# Side-chain changes in a nanobody designed against HPr

The starting design is a 120-residue nanobody (VHH) modeled against a mostly helical face of the phosphocarrier protein HPr from Cytobacillus praedii. All outcomes are predictions drawn from computed structures of the complex, and nothing is measured.

Target sequence: MVEKDYRVIDSAGIHARPASLLVQVANQYNCDLDIMFNNRKANLKSIIGVMSLSIPLNSVIKISATGSDEKEAINALSDVILQQELGV

Starting nanobody: EVQLVESGGGLVQAGGSLRLSCAASGFTDSSYTMYWYRQAPGKEREWVAAILASGTTYYADSVKGRFTISRDNSKNTVYLQMNSLKPEDTAVYYCNVLHIDSDDTVSFYWGQGTQVTVSS

Predicted complex (target, then binder):
């Protein structure tokens, strides 16, 4: 299991397009992927789940990966988060 | 076919400098983000620096102030200037590209890596 925290810096939080890019990337990996905010957890492979968290600016989120490709998945998701300037 | 080729690695004494290059080919535009990762023996691969297509740069805390990432879009090449090198910077350094096409399809590409060895 690998976990990583991010501070959300996008003024709209994690809104529809960046959420869909994260979900697309998450679905390229075999491991279990969760995103957590305010003690609520959603399946990162589900656009509905991610959007339901309503993650705002300045949030701290945690992404966890468990499985054979967990390290690769975390690296890939981190790349998207940084490229989209969603968080640090 | 997309290819990433790293170069510029080598053996250097602590306090020295090296400049890594990552030449990208096969892309139809320059709208990709480039990253440097490194992997030390017995450790997990870790992110080092990033440069967005806009030119915005980000650095890991462990290299901030010592490493500078830059890009030359006319040559599709990204550079990592590494100054004040320490033995703990010893690793294989990998170039990584994230590309998002007009259909929002996300693709990742990796280079083969270049060895950097910093001796005391």
């Amino acid at each position: 299991m690998v976990e990583k925290d991010y501070r959300v810096i996008d003024s709209a939080g994690i809104h529809a397009r960046p959420a869909s890019l994260l979900v697309q990337v998450a679905n390229q990996y075999n491991c279990d992927l969760d995103i957590m905010f305010n003690n609520r957890k959603a399946n990162l492979k589900s656009i509905i789940g991610v959007m339901s968290l309503s993650i705002p600016l300045n949030s701290v989120i945690k992404i966890s990966a468990t499985g054979s490709d967990e390290k690769e998945a975390i690296n890939a998701l981190s790349d998207v988060i940084l490229q989209q300037e969603l968080g640090v | 076919e997309v290819q990433l080729v790293e170069s510029g690695g080598g053996l250097v004494q602590a306090g020295g400098s090296l400049r890594l290059s990552c030449a990208a080919s096969g892309f139809t535009d320059s709208s990709y983000t480039m990253y440097w990762y490194r992997q030390a023996p017995g450790k997990e691969r870790e992110w080092v620096a990033a440069i967005l297509a806009s030119g915005t740069t980000y650095y890991a805390d462990s290299v901030k102030g010592r490493f500078t990432i830059s890009r030359d879009n006319s040559k599709n090449t990204v550079y990592l200037q590494m100054n004040s090198l320490k033995p703990e910077d010893t690793a294989v350094y990998y170039c990584n590209v994230l590309h998002i096409d007009s259909d929002d399809t996300v693709s990742f590409y990796w280079g083969q890596g270049t060895q950097v060895t910093v001796s005391s």

Numbering is sequential along each chain, rather than by an antibody scheme. The nanobody's CDR3 lies across target R17, L21, Q24, V25 and Q28 and reaches V80. CDR1 meets target D79 and Q83, CDR2 meets L82 and E85, and the framework touches K71, N75, D79 and L82. Each candidate is compared with its parent, the best design so far.

## F108V

In CDR3, F108 rests against target V25, A76 and D79. The F108V variant's affinity is estimated to be far lower than the parent's. No reliable complex emerges, perhaps because valine cannot fill the ring's space in this pose.

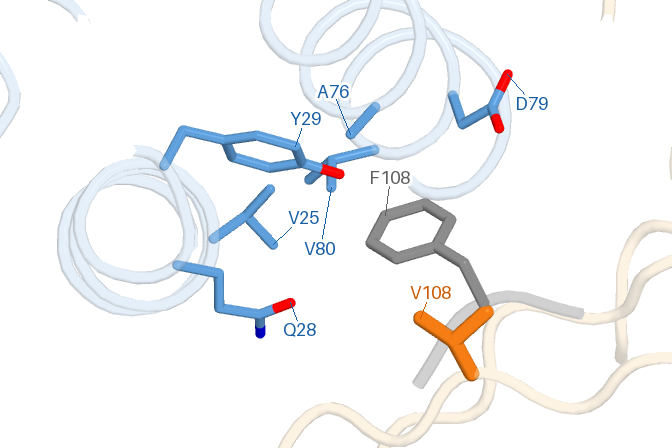
F108V near target V25, A76 and D79, with the old side chain gray, the new one orange and target residues blue. Here and below, any dashes link polar atoms that lie close in one sampled model; some don't hold up in repeat predictions, and the text doesn't count them.

## D104N

D104 in CDR3 forms a salt bridge with target R17, touches L21 and hydrogen-bonds through its backbone to Q24. The predicted interface for D104N is much worse than the parent's. Its placement is uncertain. Asparagine keeps the shape but lacks the charge, suggesting that the pairing with R17 matters.

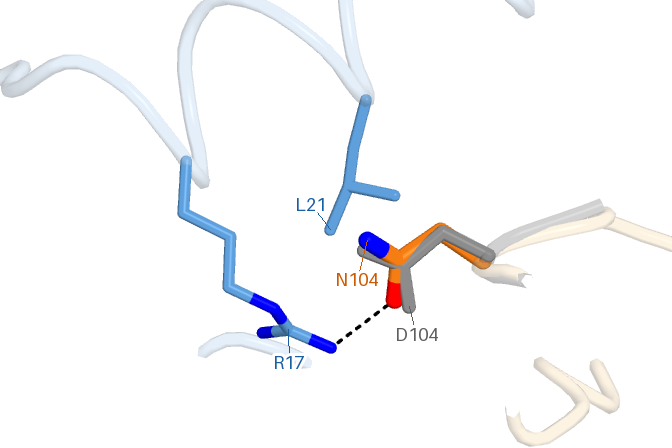
D104N beside target R17 and L21.

## L52Y

L52 in CDR2 lies against target E85. The L52Y variant is predicted to bind far worse. With no dependable pose to inspect, crowding by the larger ring is only a possibility.

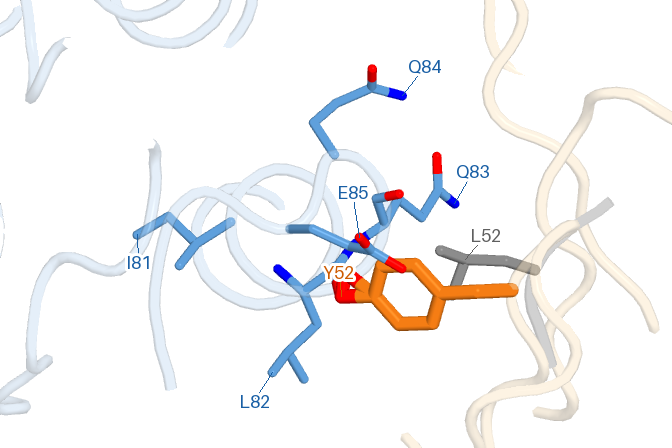
L52Y beside target residues I81 to E85.

## Y58V and I100N

Y58 in CDR2 touches target L82 and hydrogen-bonds to E85, while I100 in CDR3 touches target L21. Estimated affinity falls far below the parent's. The model settles on no clear arrangement, and the loss of either the aromatic side chain or the nonpolar contact could be responsible.

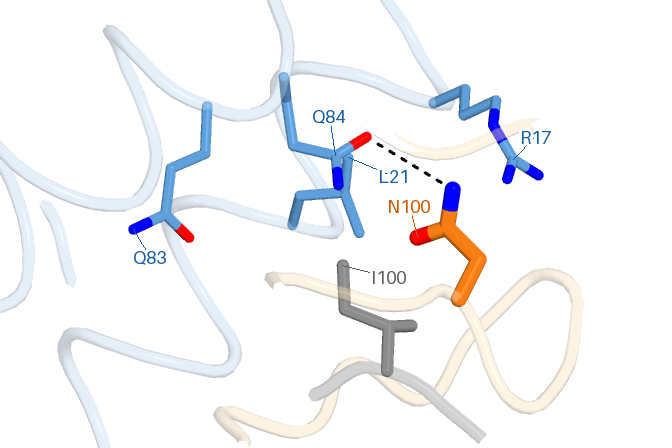
I100N near target R17, L21, Q83 and Q84.

## Y35R and T105V

Y35 in CDR1 lies against target D79 and hydrogen-bonds to its backbone, whereas T105 in CDR3 only grazes target Q24. The modeled interface is likely worse than the parent's.

R35 forms a salt bridge with D79, and V105 remains peripheral. The pose shifts, bringing binder I100 to target Q84 but separating binder Y37 from D79. The new charge pair apparently does not offset the rearrangement.

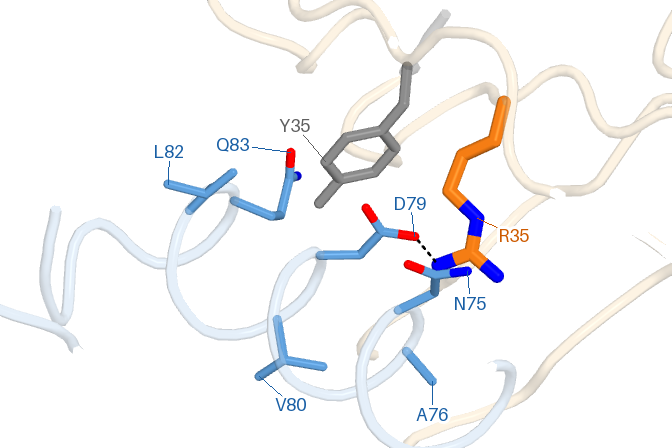
Y35R near target N75, D79 and Q83.

## T33M and Y58R

T33 in CDR1 touches target Q83, and Y58 in CDR2 engages target L82 and E85. The variant is predicted to bind better and becomes the parent.

In a shifted pose, M33 spans target D79, V80 and Q83, and R58 forms a salt bridge with D79. Binder Y35 now hydrogen-bonds to the D79 side chain, L52 moves against D79, and the A53 backbone bonds to Q83, although Y37 loses its bond to D79. Wider packing and a complementary charge may both help, but their effects are not separated.

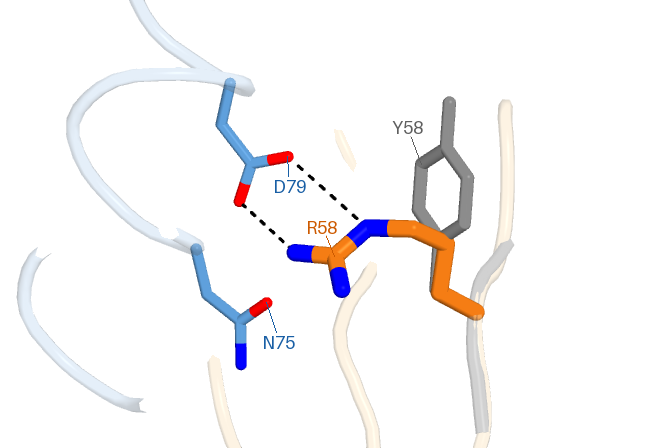
Y58R near target N75 and D79, with the old binder superimposed on the new pose.

## L52G and A53G

In CDR2, L52 touches target D79, and the A53 backbone hydrogen-bonds to target Q83. Affinity is estimated to be lower than the parent's. Neither glycine keeps a stable contact, and binder M33 leaves target V80. Adjacent glycines probably remove packing and loosen the loop.

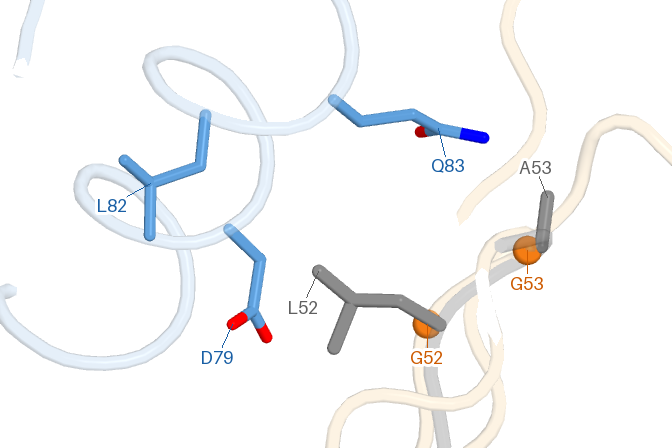
L52G and A53G near target D79, L82 and Q83.

## I100H and D104K

In CDR3, I100 now sits among target L21, V80 and Q84, and D104 pairs with target R17. The predicted interface is much worse than the parent's, and no trustworthy pose results. Lysine may be repelled by R17, while polar histidine may suit the leucine and valine surface poorly.

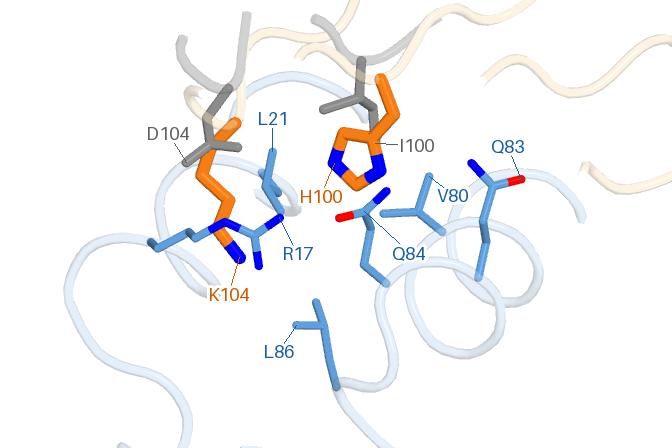
I100H and D104K, overlaid on the parent's pose, near target R17, L21, V80 and Q84.

## L52Q and I100T

L52 in CDR2 touches target D79, and I100 in CDR3 contacts target L21, V80 and Q84. The variant is expected to bind far worse.

Q52 adds a hydrogen bond to D79, but T100 retains only Q84, and binder A53 loses its bond to target Q83. Lost nonpolar packing plausibly outweighs the new bond.

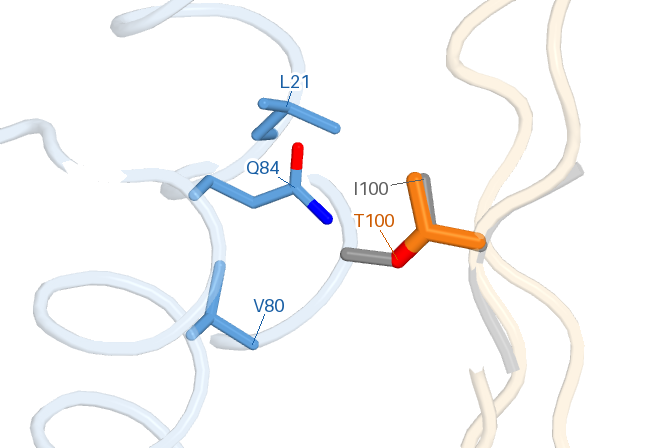
I100T beside target L21, V80 and Q84.

## I100P and F108V

Within CDR3, I100 contacts target L21, V80 and Q84, and F108 now lies on target V25, Q28 and Y29. Estimated affinity is far below the parent's. The complex cannot be placed reliably. Both changes reduce nonpolar bulk, and proline may also distort the loop.

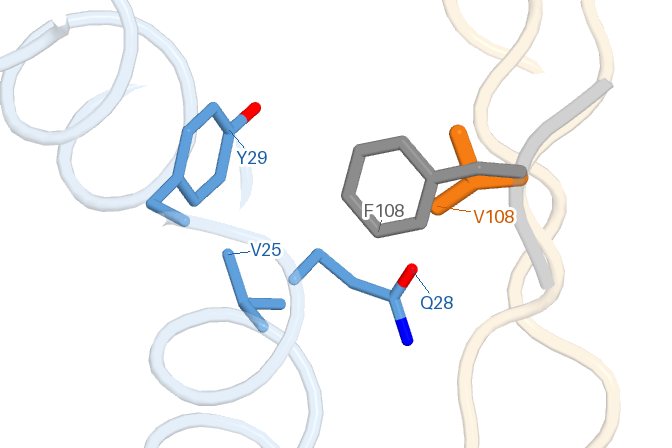
F108V, overlaid on the parent's pose, near target V25, Q28 and Y29.

## T57A

T57 in CDR2 has no persistent contact with the target. The predicted interface for T57A is about equal to that of the parent, which is retained. Alanine also makes no lasting contact, consistent with a position outside the interface.

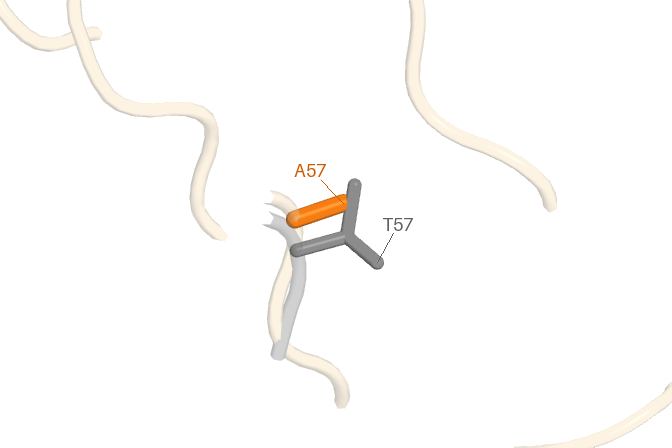
T57A, with no target residue close enough to be drawn.

## T105Y and F108P

In CDR3, T105 brushes target Q24, and F108 covers target V25, Q28 and Y29. The variant is predicted to bind much worse. No convincing pose is found. Proline may disrupt the backbone at the end of CDR3, although the bulky tyrosine could also contribute.

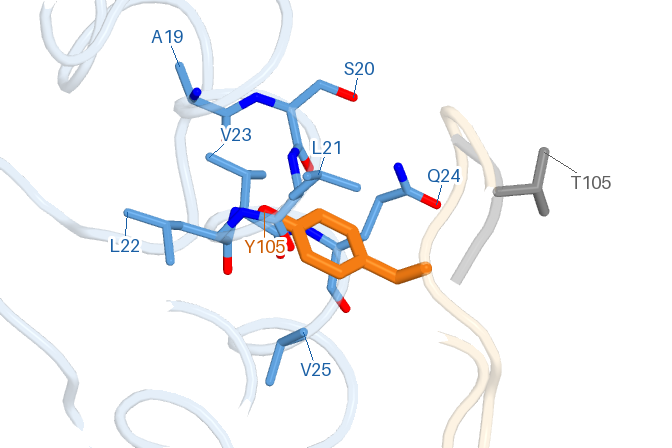
T105Y, overlaid on the parent's pose, beside target residues A19 to V25.

## A53P and F108V

The backbone of A53 in CDR2 hydrogen-bonds to target Q83, and F108 in CDR3 covers target V25, Q28 and Y29. Affinity is estimated to be higher than the parent's, and both changes are carried forward.

P53 rests against Q83, and V108 keeps only Q28. Elsewhere, framework R45 gains a salt bridge with target E72, and binder L98 reaches target A76. Proline may stiffen CDR2, while valine may let the nanobody settle differently. Since F108V appears in two much poorer candidates, its effect seems to depend on context.

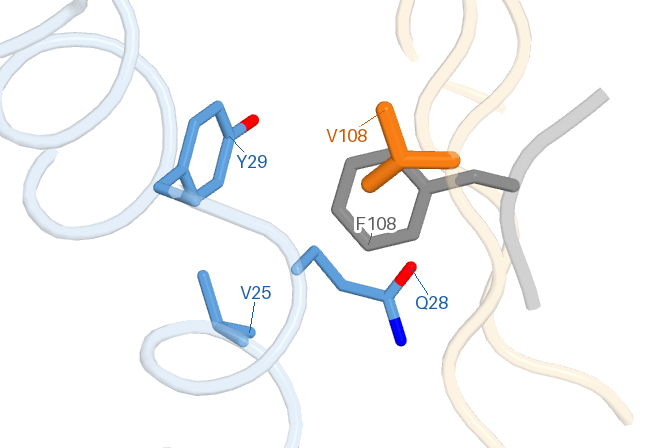
F108V beside target V25, Q28 and Y29.

## M33I

M33 in CDR1 touches target D79, V80 and Q83. The modeled interface for M33I is likely better than the parent's, and this candidate becomes the parent.

I33 keeps D79 and Q83 but not V80. Nearby, binder Y35 gains packing against target N75 and a hydrogen bond to its backbone. The shorter, stiffer isoleucine may allow this tyrosine to seat more closely.

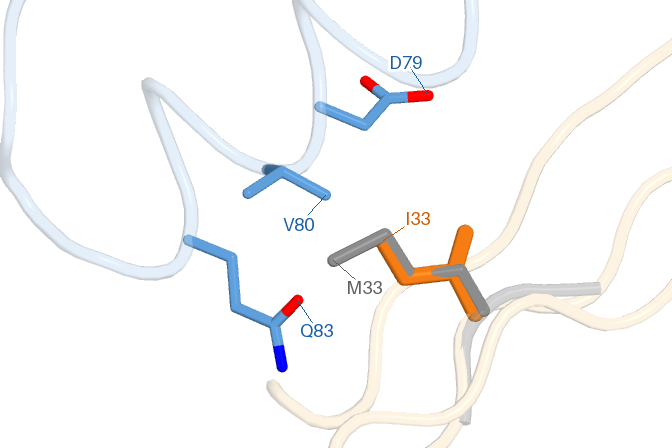
M33I near target D79, V80 and Q83.

## V106N and V108M

In CDR3, V106 lies against target Q24 and V25 and makes backbone hydrogen bonds to Q24 and Q28. V108 touches target Q28. The variant is predicted to bind far worse, and its position on the target is unresolved. Asparagine may be too polar beside V25, or methionine may fit poorly.

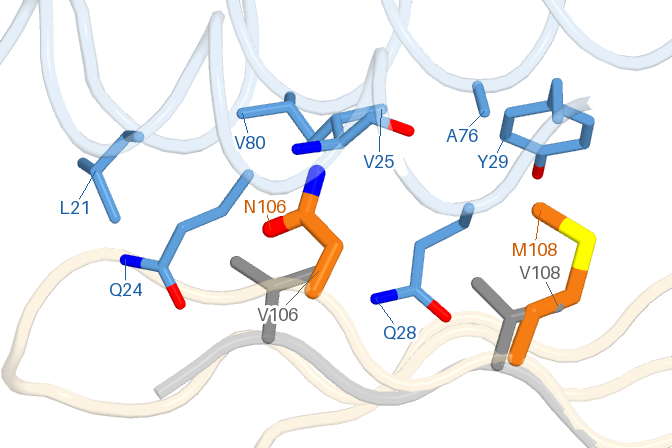
V106N and V108M, overlaid on the parent's pose, near target Q24, V25 and Q28.

## L52P and I100L

L52 in CDR2 touches target D79, and I100 in CDR3 contacts target L21, V80 and Q84. Estimated affinity is lower than the parent's.

P52 makes no sustained contact, and L100 no longer reaches V80. Binder V108 gains contacts with target Q28 and Y29, but Y35 leaves target N75 and L98 leaves target V25. Side-chain shape thus seems to matter even among nonpolar residues.

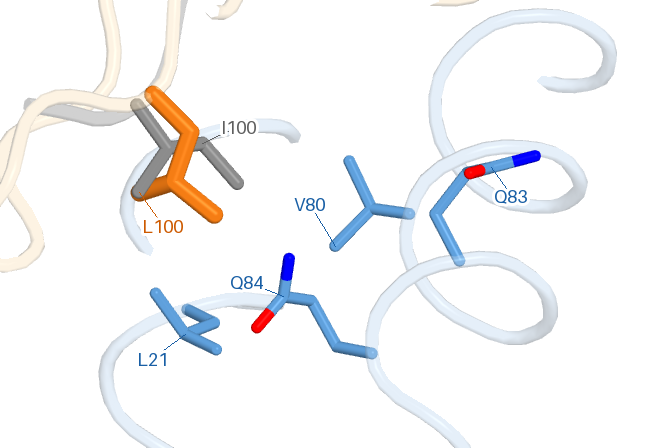
I100L near target L21, V80 and Q84.

## D101S and V108F

In CDR3, D101 has no stable target contact, and V108 touches target Q28. The predicted interface is worse than the parent's.

S101 stays out of contact, and F108 regains target V25 and Y29. However, binder Y35 and Y37 lose their hydrogen bonds to target N75. The ring may gain local packing at their expense, though an effect of serine on the loop is not excluded.

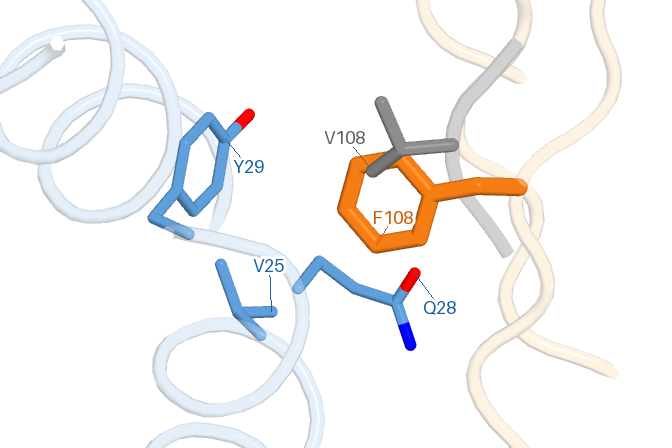
V108F beside target V25, Q28 and Y29.

## I33T and V108F

I33 in CDR1 contacts target D79 and Q83, and V108 in CDR3 touches target Q28. The variant is expected to bind far worse.

T33 only skims D79. F108 again covers target V25, Q28 and Y29, and both tyrosine bonds to target N75 again disappear. This recurrence implicates the ring, while the steeper decline suggests an added cost from threonine.

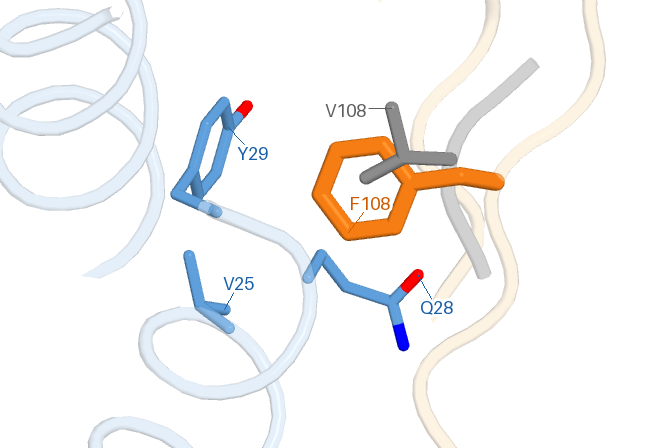
V108F near target V25, Q28 and Y29.

## D104M

D104 in CDR3 pairs with target R17, touches L21 and bonds through its backbone to Q24. The D104M variant's affinity is estimated to be lower than the parent's.

M104 preserves the L21 and Q24 contacts but loses R17, and binder L98 leaves target V25. As with D104N, the missing charge is a likely cause, although the contacts do not explain why the decline is milder here.

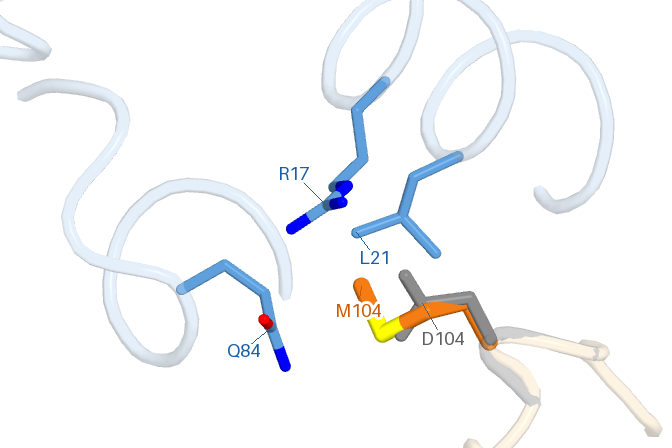
D104M near target R17, L21 and Q84.

## The best design and what the target favors

The best design is the M33I candidate, which differs from the start by T33I, A53P, Y58R and F108V. It is predicted to bind far better than the starting design, with a confidently modeled interface.

Final nanobody: EVQLVESGGGLVQAGGSLRLSCAASGFTDSSYIMYWYRQAPGKEREWVAAILPSGTTRYADSVKGRFTISRDNSKNTVYLQMNSLKPEDTAVYYCNVLHIDSDDTVSVYWGQGTQVTVSS

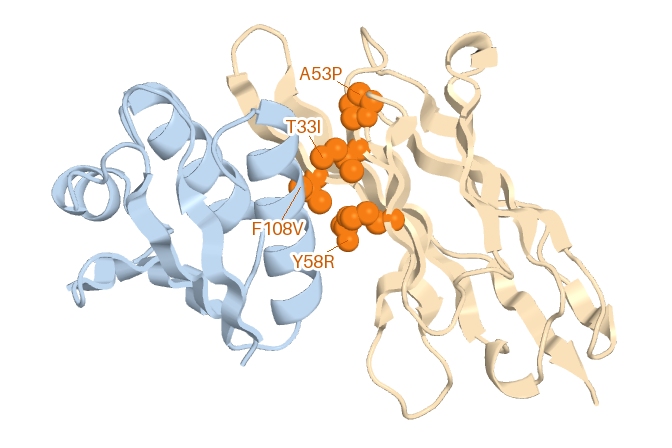
The final complex, with the target pale blue, the binder pale orange and side chains that differ from the start as orange spheres.

The predictions favor nonpolar CDR3 side chains over target L21, V25, A76 and V80, supplied by binder L98, I100 and V106. They also favor complementary charges, with binder D104 facing target R17, R58 facing D79 and R45 facing E72. Of these, only D104 is varied alone.

Along target N75 to Q83, the preferred arrangement has binder I33, L52 and P53 providing packing, with Y35 and Y37 hydrogen-bonding to N75. Valine at binder position 108 appears to suit this arrangement, although it fares poorly in the starting design.

The predictions argue against removing the charge at binder position 104. Every candidate that replaces L52 or I100 also fares worse, usually with a second change present. An added hydrogen bond, salt bridge or aromatic contact is best avoided when it costs packing or hydrogen bonds elsewhere in the interface.